The target was a DUF7508 domain-containing protein from the bacterial candidate phyla, and the starting design was a nanobody of 113 residues. Every structure and outcome described here was computed, and none was measured in an experiment.

Target sequence: MPIEGEWKKLDEQHIRMVPDFPGVYELGDILQEVIYIGKSDRLPQTLMKLLDRDDPCLRNAEFFRYKPVRDVDSEYNALIEEFKSEQGRLPRCNS

Starting nanobody: QVQLQESGGGLVQAGGSLRLSCAASGNTYGIKGIGWYRQAPGKEREFVAAIRWDGSTYYADSVKGRFTISRDNAKNTVYLQMNSLKPEDTAVYYCASSGLVYWGQGTQVTVSS

Predicted structure:
């Protein structure tokens, strides 16, 4: 299952509402399609660094959604496998 | 597999107009829209406009009011109408499928002053 919940605009305002907790996240393009699946030990710090737009692929991210969890590796692997099962590939920016 | 092919680029004077086309062929299952991106020499590729199959449209601030994106479902083609062109619109224009999976080869747009 993809991360449940609505896509949030990838900006400082929305990232400030994210709990400081480990978790998994998805980044979406302007059309709200997943282009990256990631994991973090501290969700807001990881997301805030994305606003620097240093990665050529990830600079196309316009939206995010997230799931706070303690077992980030297990949740990350589940998201990756579900995406591969549905799409037959990794997200564009995970390859 | 989806193939995207851009056409309609060229040389135009400032204030002029061009219409770009993005033709999609192949199995388009799972694609939810097409976006246009552009890259000027020495610059990073940037978003221009996008359209979802539900009809929603999106524009970069720099092109709002001048560019219009539209879709012809019967021909599986997305159009970018570019009006009031400026020299800073000069770039190679690419179309890409939602999720940035498939990209066209690009078409050159050159706007002379």
């Amino acid at each position: 299952m993809p991360i449940e919940g609505e896509w949030k605009k990838l900006d400082e305002q929305h990232i400030r509402m994210v709990p400081d907790f480990p978790g998994v996240y998805e980044l979406g393009d302007i059309l709200q399609e997943v282009i990256y699946i990631g994991k973090s030990d501290r969700l807001p710090q990881t997301l805030m660094k994305l606003l620097d737009r240093d990665d050529p692929c990830l600079r196309n991210a316009e939206f995010f959604r997230y799931k706070p969890v303690r077992d980030v590796d297990s949740e990350y692997n589940a998201l990756i496998e579900e995406f591969k099962s549905e799409q037959g590939r990794l997200p564009r920016c995970n390859s | 597999q989806v193939q995207l092919q851009e056409s309609g680029g060229g040389l135009v004077q400032a204030g002029g107009s061009l219409r770009l086309s993005c033709a999609a062929s192949g199995n388009t299952y799972g694609i939810k829209g097409i976006g246009w991106y552009r890259q000027a020499p020495g610059k990073e590729r940037e978003f221009v406009a996008a359209i979802r199959w539900d009809g929603s449209t999106y524009y970069a601030d720099s092109v709002k009011g001048r560019f219009t994106i539209s879709r012809d479902n019967a021909k599986n083609t997305v159009y970018l109408q570019m009006n009031s062109l400026k020299p800073e619109d000069t770039a190679v224009y690419y179309c890409a499928s939602s999720g940035l999976v498939y990209w066209g080869q690009g078409t050159q747009v050159t706007v002379s002053s």

Residues are numbered sequentially along each chain, not by an antibody scheme. The nanobody sat over the target loop running from D29 to V34. Its framework residue F47 and CDR2 residues A50, R52 and Y58 gathered around the loop's hydrophobic pair, I30 and L31. Salt bridges joined K32 in CDR1 to target E33, and framework E44 to target R59. CDR3, from S98 to V101, reached from the same loop across to the target's I35, N60, R89 and R92.

The first mutant carried A50G in CDR2, where the alanine had rested against target L31. It was predicted to gain affinity and became the best design so far. G50 only grazed L31, binder L100 picked up contact with target D29, and binder K32 lost its salt bridge. Removing the methyl group may have let the target loop settle more comfortably.

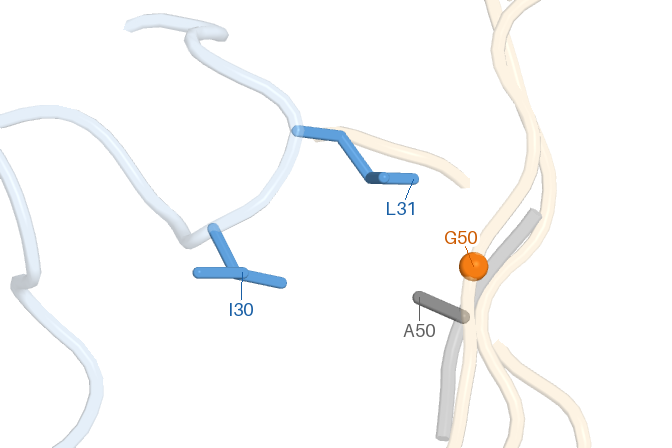
A50G is shown beside target I30 and L31, with the old side chain in gray, the new one in orange and target residues in blue. Only one of the repeated predictions is pictured each time, with dashes for its possible hydrogen bonds; the description keeps to bonds found in a majority of the models.

Y29F removed the hydroxyl from a CDR1 tyrosine that had no steady contact with the target. The binder ended up with about the same predicted affinity, so tyrosine stayed. F29 merely brushed target E86, suggesting a position too peripheral for the hydroxyl to matter.

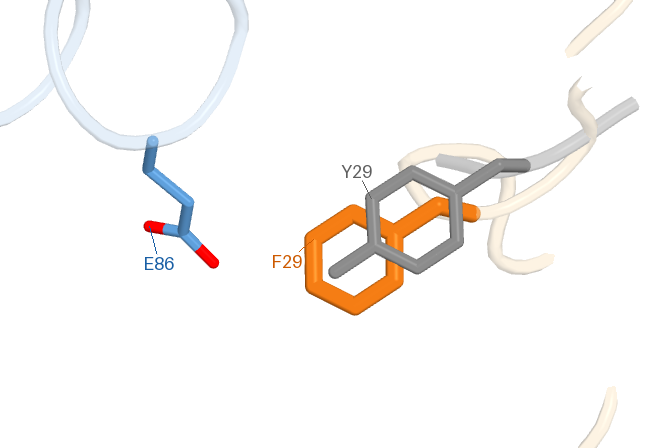
Y29F is shown with target E86.

S98G trimmed a CDR3 serine that lay against target L31 and E33. After this mutation, the binder was expected to hold on more tightly, and G98 was carried forward alongside G50. The glycine made only light contact with target D29, L31 and E33. Extra room or backbone freedom was probably worth more here than the serine's packing.

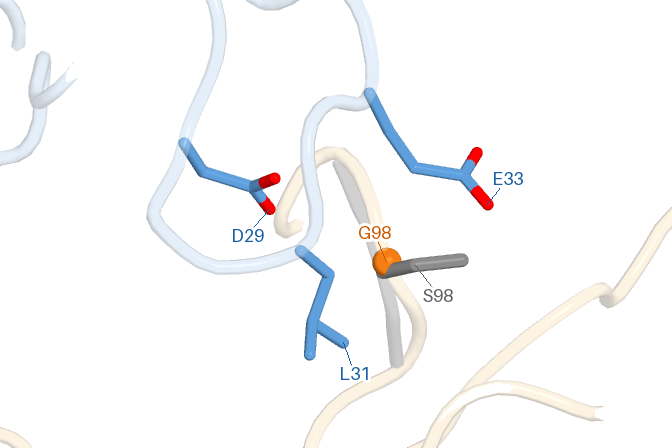
S98G is shown with target D29, L31 and E33.

G35D put an aspartate in place of a CDR1 glycine that just reached target L31. Relative to the best design so far, it made the computed interaction far weaker. No reliable binding arrangement emerged. A carboxylate is costly to bury, and this one would probably have been crowded beside a leucine and near the target's acidic D29.

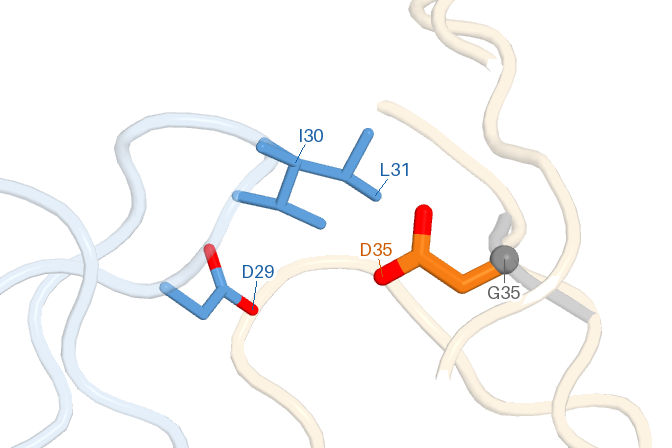
G35D is laid onto the earlier design's pose, with target D29, I30 and L31.

G98K placed a lysine at the CDR3 glycine that skimmed target D29, L31 and E33. This mutant was predicted to lose affinity. K98 hydrogen-bonded to target Q87 and made a backbone hydrogen bond with target R89, while neighbouring G99 switched its backbone bond from target D29 to E33. The long side chain apparently shifted CDR3 at a cost that the new bonds did not repay.

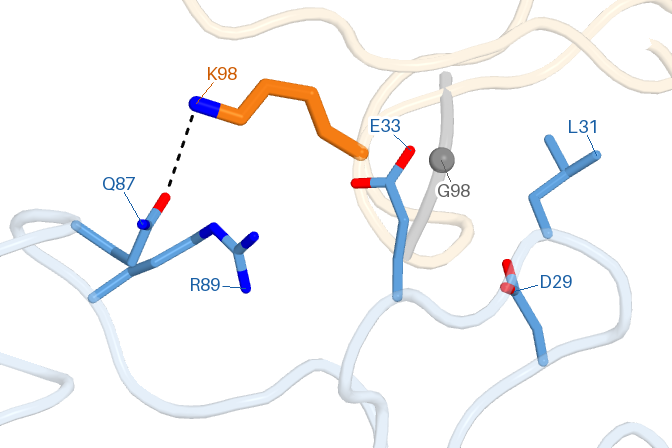
G98K is shown with target D29, L31, E33, Q87 and R89.

S56D added a negative charge at a CDR2 position with no lasting target contact. Modelled binding came out about as good as before, and the mutation was not kept. The aspartate found no partner either, so its charge probably stayed in solvent.

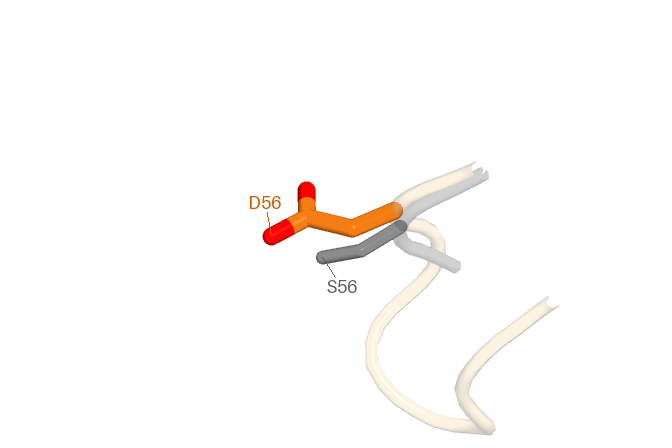
S56D is shown with no target residue close enough to draw.

G99K replaced the CDR3 glycine whose backbone hydrogen-bonded to target D29. Afterwards, the predicted hold on the target was far looser, and the mutant could not be placed with confidence. A lysine near acidic residues can look attractive, but this turn probably needed the small size or unusual backbone angles of glycine.

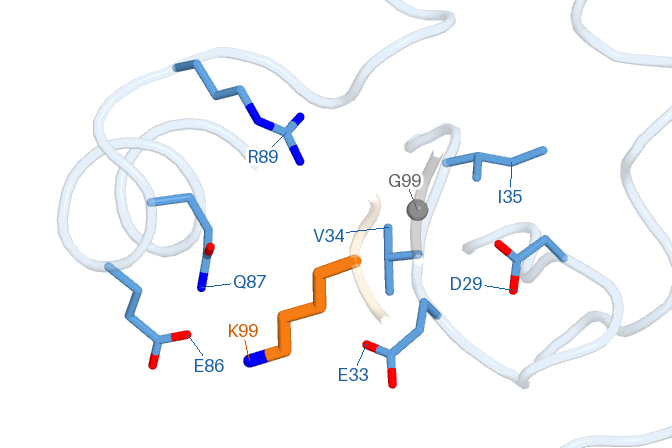
G99K is shown with target D29, E33, V34, I35, E86, Q87 and R89.

G98I introduced a branched hydrophobic side chain where glycine lightly touched target D29, L31 and E33. It made the modelled interaction far weaker than that of the best design so far, leaving no trustworthy pose. With serine, lysine and isoleucine all behind glycine, the likely constraint at position 98 was space or backbone shape, more than polarity.

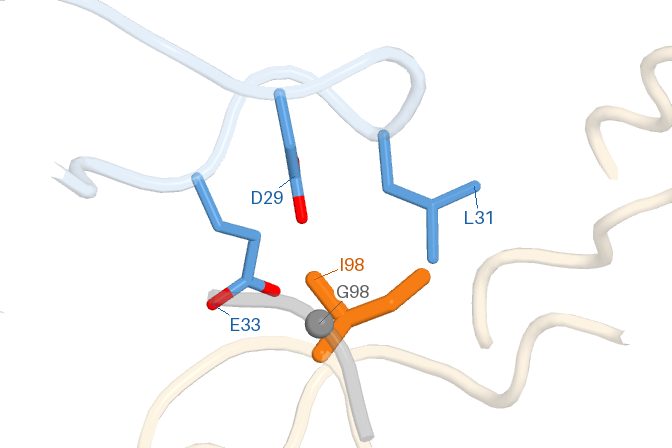
G98I is laid onto the earlier design's pose, with target D29, L31 and E33.

G99R exchanged the glycine bonded to target D29 for arginine. The mutant was predicted to lose a great deal of affinity, and its position on the target was uncertain. This fitted the idea of a tight turn, although lysine and arginine alone could not separate the effect of bulk from that of positive charge.

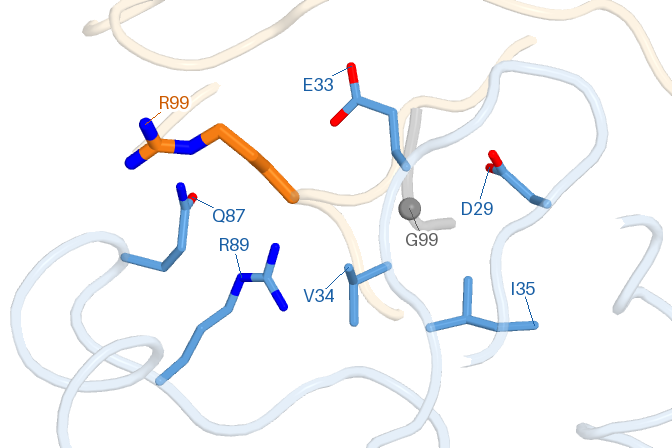
G99R is laid onto the earlier design's pose, with target D29, E33, V34, I35, Q87 and R89.

R52E reversed the charge of a CDR2 arginine that leaned on target L31 and hydrogen-bonded to its backbone and to target Q32. Predicted binding ended up far worse, with no dependable arrangement of the complex. Glutamate is shorter and cannot donate those hydrogen bonds, and it may also have been repelled by the acidic target loop.

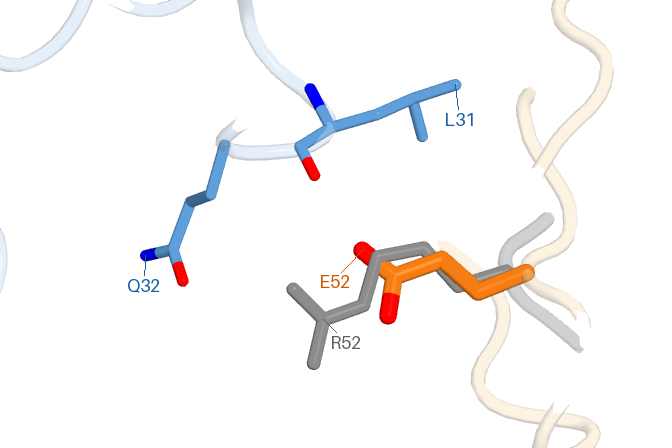
R52E is shown with target L31 and Q32.

K32E changed the CDR1 lysine that still lay against target E33. After the mutation, the binder was computed to hold on far more loosely. Binder E32 stayed against target E33, bringing like charges together. Repulsion was the likely cause, a reminder that charge can matter even where no salt bridge is seen.

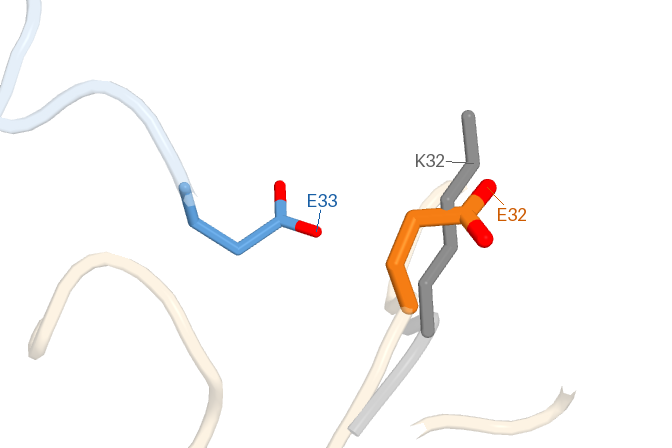
K32E is shown with target E33.

V101A shortened a CDR3 valine resting on target R89. It made the predicted interaction stronger, and A101 joined G50 and G98 in the best design so far. Alanine kept the contact with R89, which now also formed a hydrogen bond with binder Y102 and a backbone bond with binder G98. Binder K32 gained a backbone bond with target E33, while G99 lost its bond to target D29 and L100 left target I35. The smaller side chain seemed to let CDR3 resettle around R89.

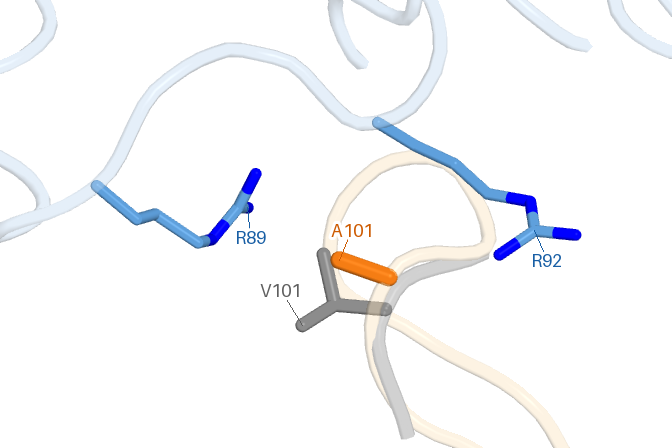
V101A is shown with target R89 and R92.

R52Y put an aromatic ring in place of the arginine, which at this stage touched target L31 and hydrogen-bonded to Q32. The mutant was expected to lose much of its affinity, and no convincing pose was found. A rigid ring probably could not reproduce the reach of a flexible chain with a positive tip.

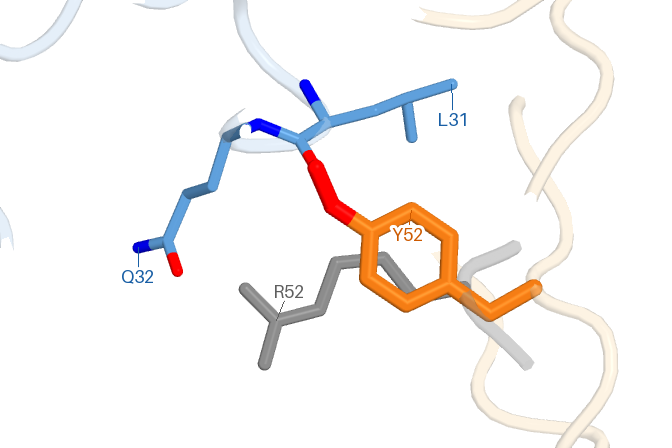
R52Y is shown with target L31 and Q32.

I31H altered a CDR1 isoleucine in glancing contact with target E33. The binder ended up with worse predicted binding. H31 only grazed target E33 and Q87, but neighbouring K32 lost both its packing and its backbone bond with E33. Binder R52 traded its hydrogen bond to target Q32 for packing there and a bond to the backbone of target I30. The harm may therefore have been indirect, through a displaced CDR1.

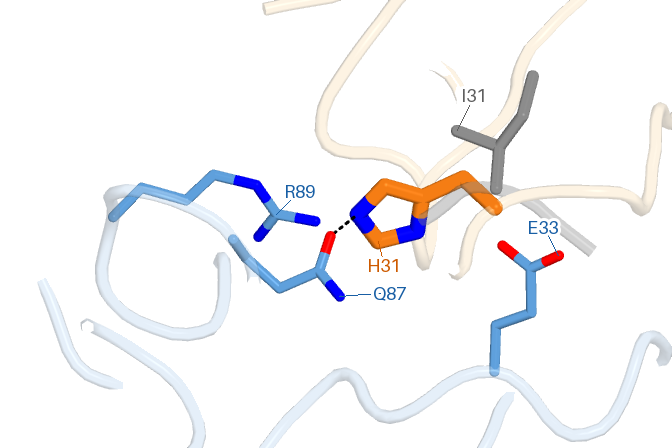
I31H is shown with target E33, Q87 and R89.

R52K substituted lysine for the arginine contacting target L31 and Q32. The binder was predicted to hold on about as tightly as the best design so far, which kept its arginine. Lysine preserved both the packing against L31 and the hydrogen bond to Q32. Set beside glutamate and tyrosine, it suggested that a long, flexible, positive side chain was what counted.

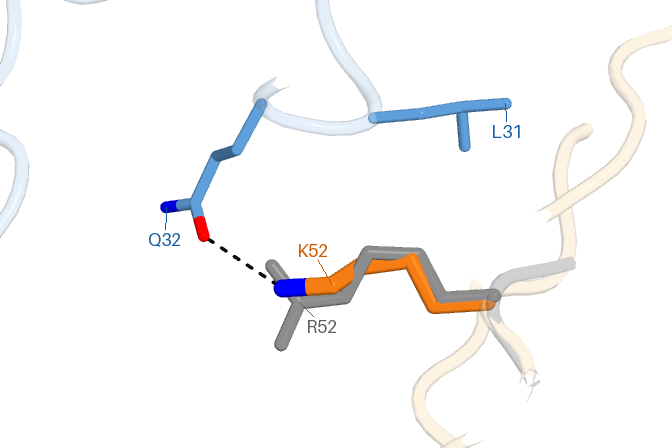
R52K is shown with target L31 and Q32.

G30H added a ring to a CDR1 glycine at the fringe of target E33 and Q87. The computed interaction became neither stronger nor weaker, so glycine stayed. H30 lay against Q87 and hydrogen-bonded to the backbone of target E86, while binder R52 moved its bond from target Q32 to the L31 backbone. The added contacts did not explain the unchanged result.

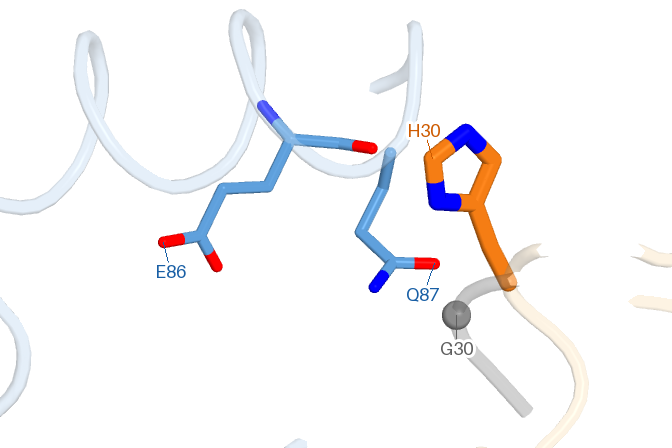
G30H is shown with target E86 and Q87.

L100F enlarged the CDR3 leucine that sat against target N60 and made a backbone bond with target R92. This mutant was predicted to lose affinity by a wide margin. F100 kept those contacts and added target D29 and I35, while binder G99 and A101 gained backbone bonds with D29 and R92, respectively. However, the hydrogen bonds from binder K32 to target E33 and from binder G98 and Y102 to target R89 disappeared. These had all arrived with V101A, so the ring probably undid that fit.

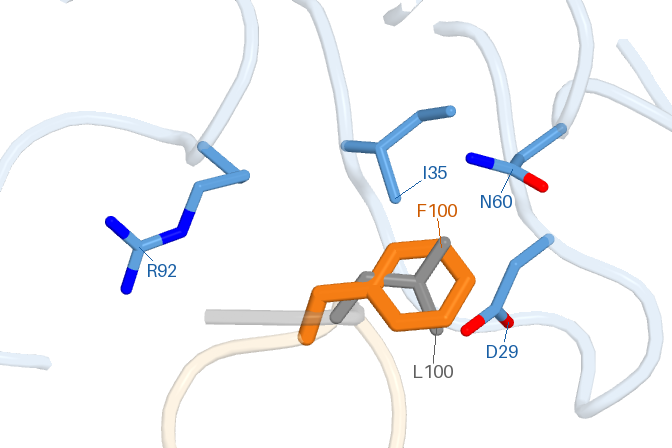
L100F is shown with target D29, I35, N60 and R92.

The best design overall combined A50G, S98G and V101A. It was predicted to bind far better than the starting nanobody, with a confidently modelled interface.

Final nanobody: QVQLQESGGGLVQAGGSLRLSCAASGNTYGIKGIGWYRQAPGKEREFVAGIRWDGSTYYADSVKGRFTISRDNAKNTVYLQMNSLKPEDTAVYYCASGGLAYWGQGTQVTVSS

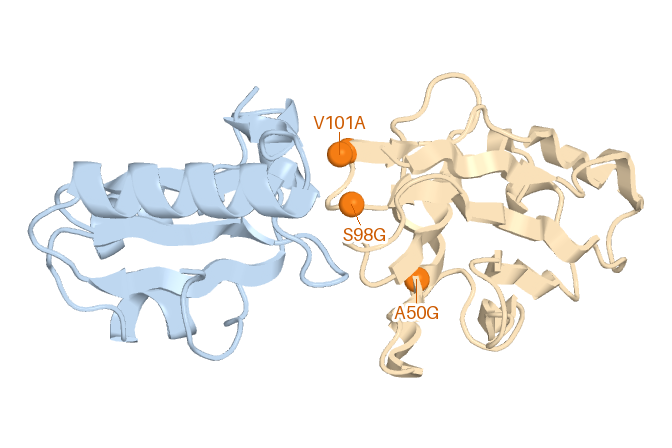
The final complex is shown with the target in pale blue, the binder in pale orange and the side chains that differ from the start as orange spheres.

Against this target, the predictions favored a binder that covered I30 and L31 while leaving room for a close backbone approach. The binder's aromatic F47 and Y58 supplied the cover and E44 paired with target R59, though none of these was varied. Binder position 52 did best with arginine or lysine to reach target L31 and Q32, and K32 and G33 held target E33 through backbone bonds. Small residues were preferred elsewhere: glycine at 35, 50, 98 and 99, and alanine at 101, with G98 and Y102 bonding to target R89. Leucine suited position 100, against target N60 and R92.

The predictions argued against acidic residues at binder positions 32, 35 and 52, large side chains at 98 and 99, and the rings tried at 31, 52 and 100. The changes at 29, 30 and 56 made little difference. Every predicted gain came from shrinking a side chain already at the interface, and added contacts alone were a poor guide to improvement.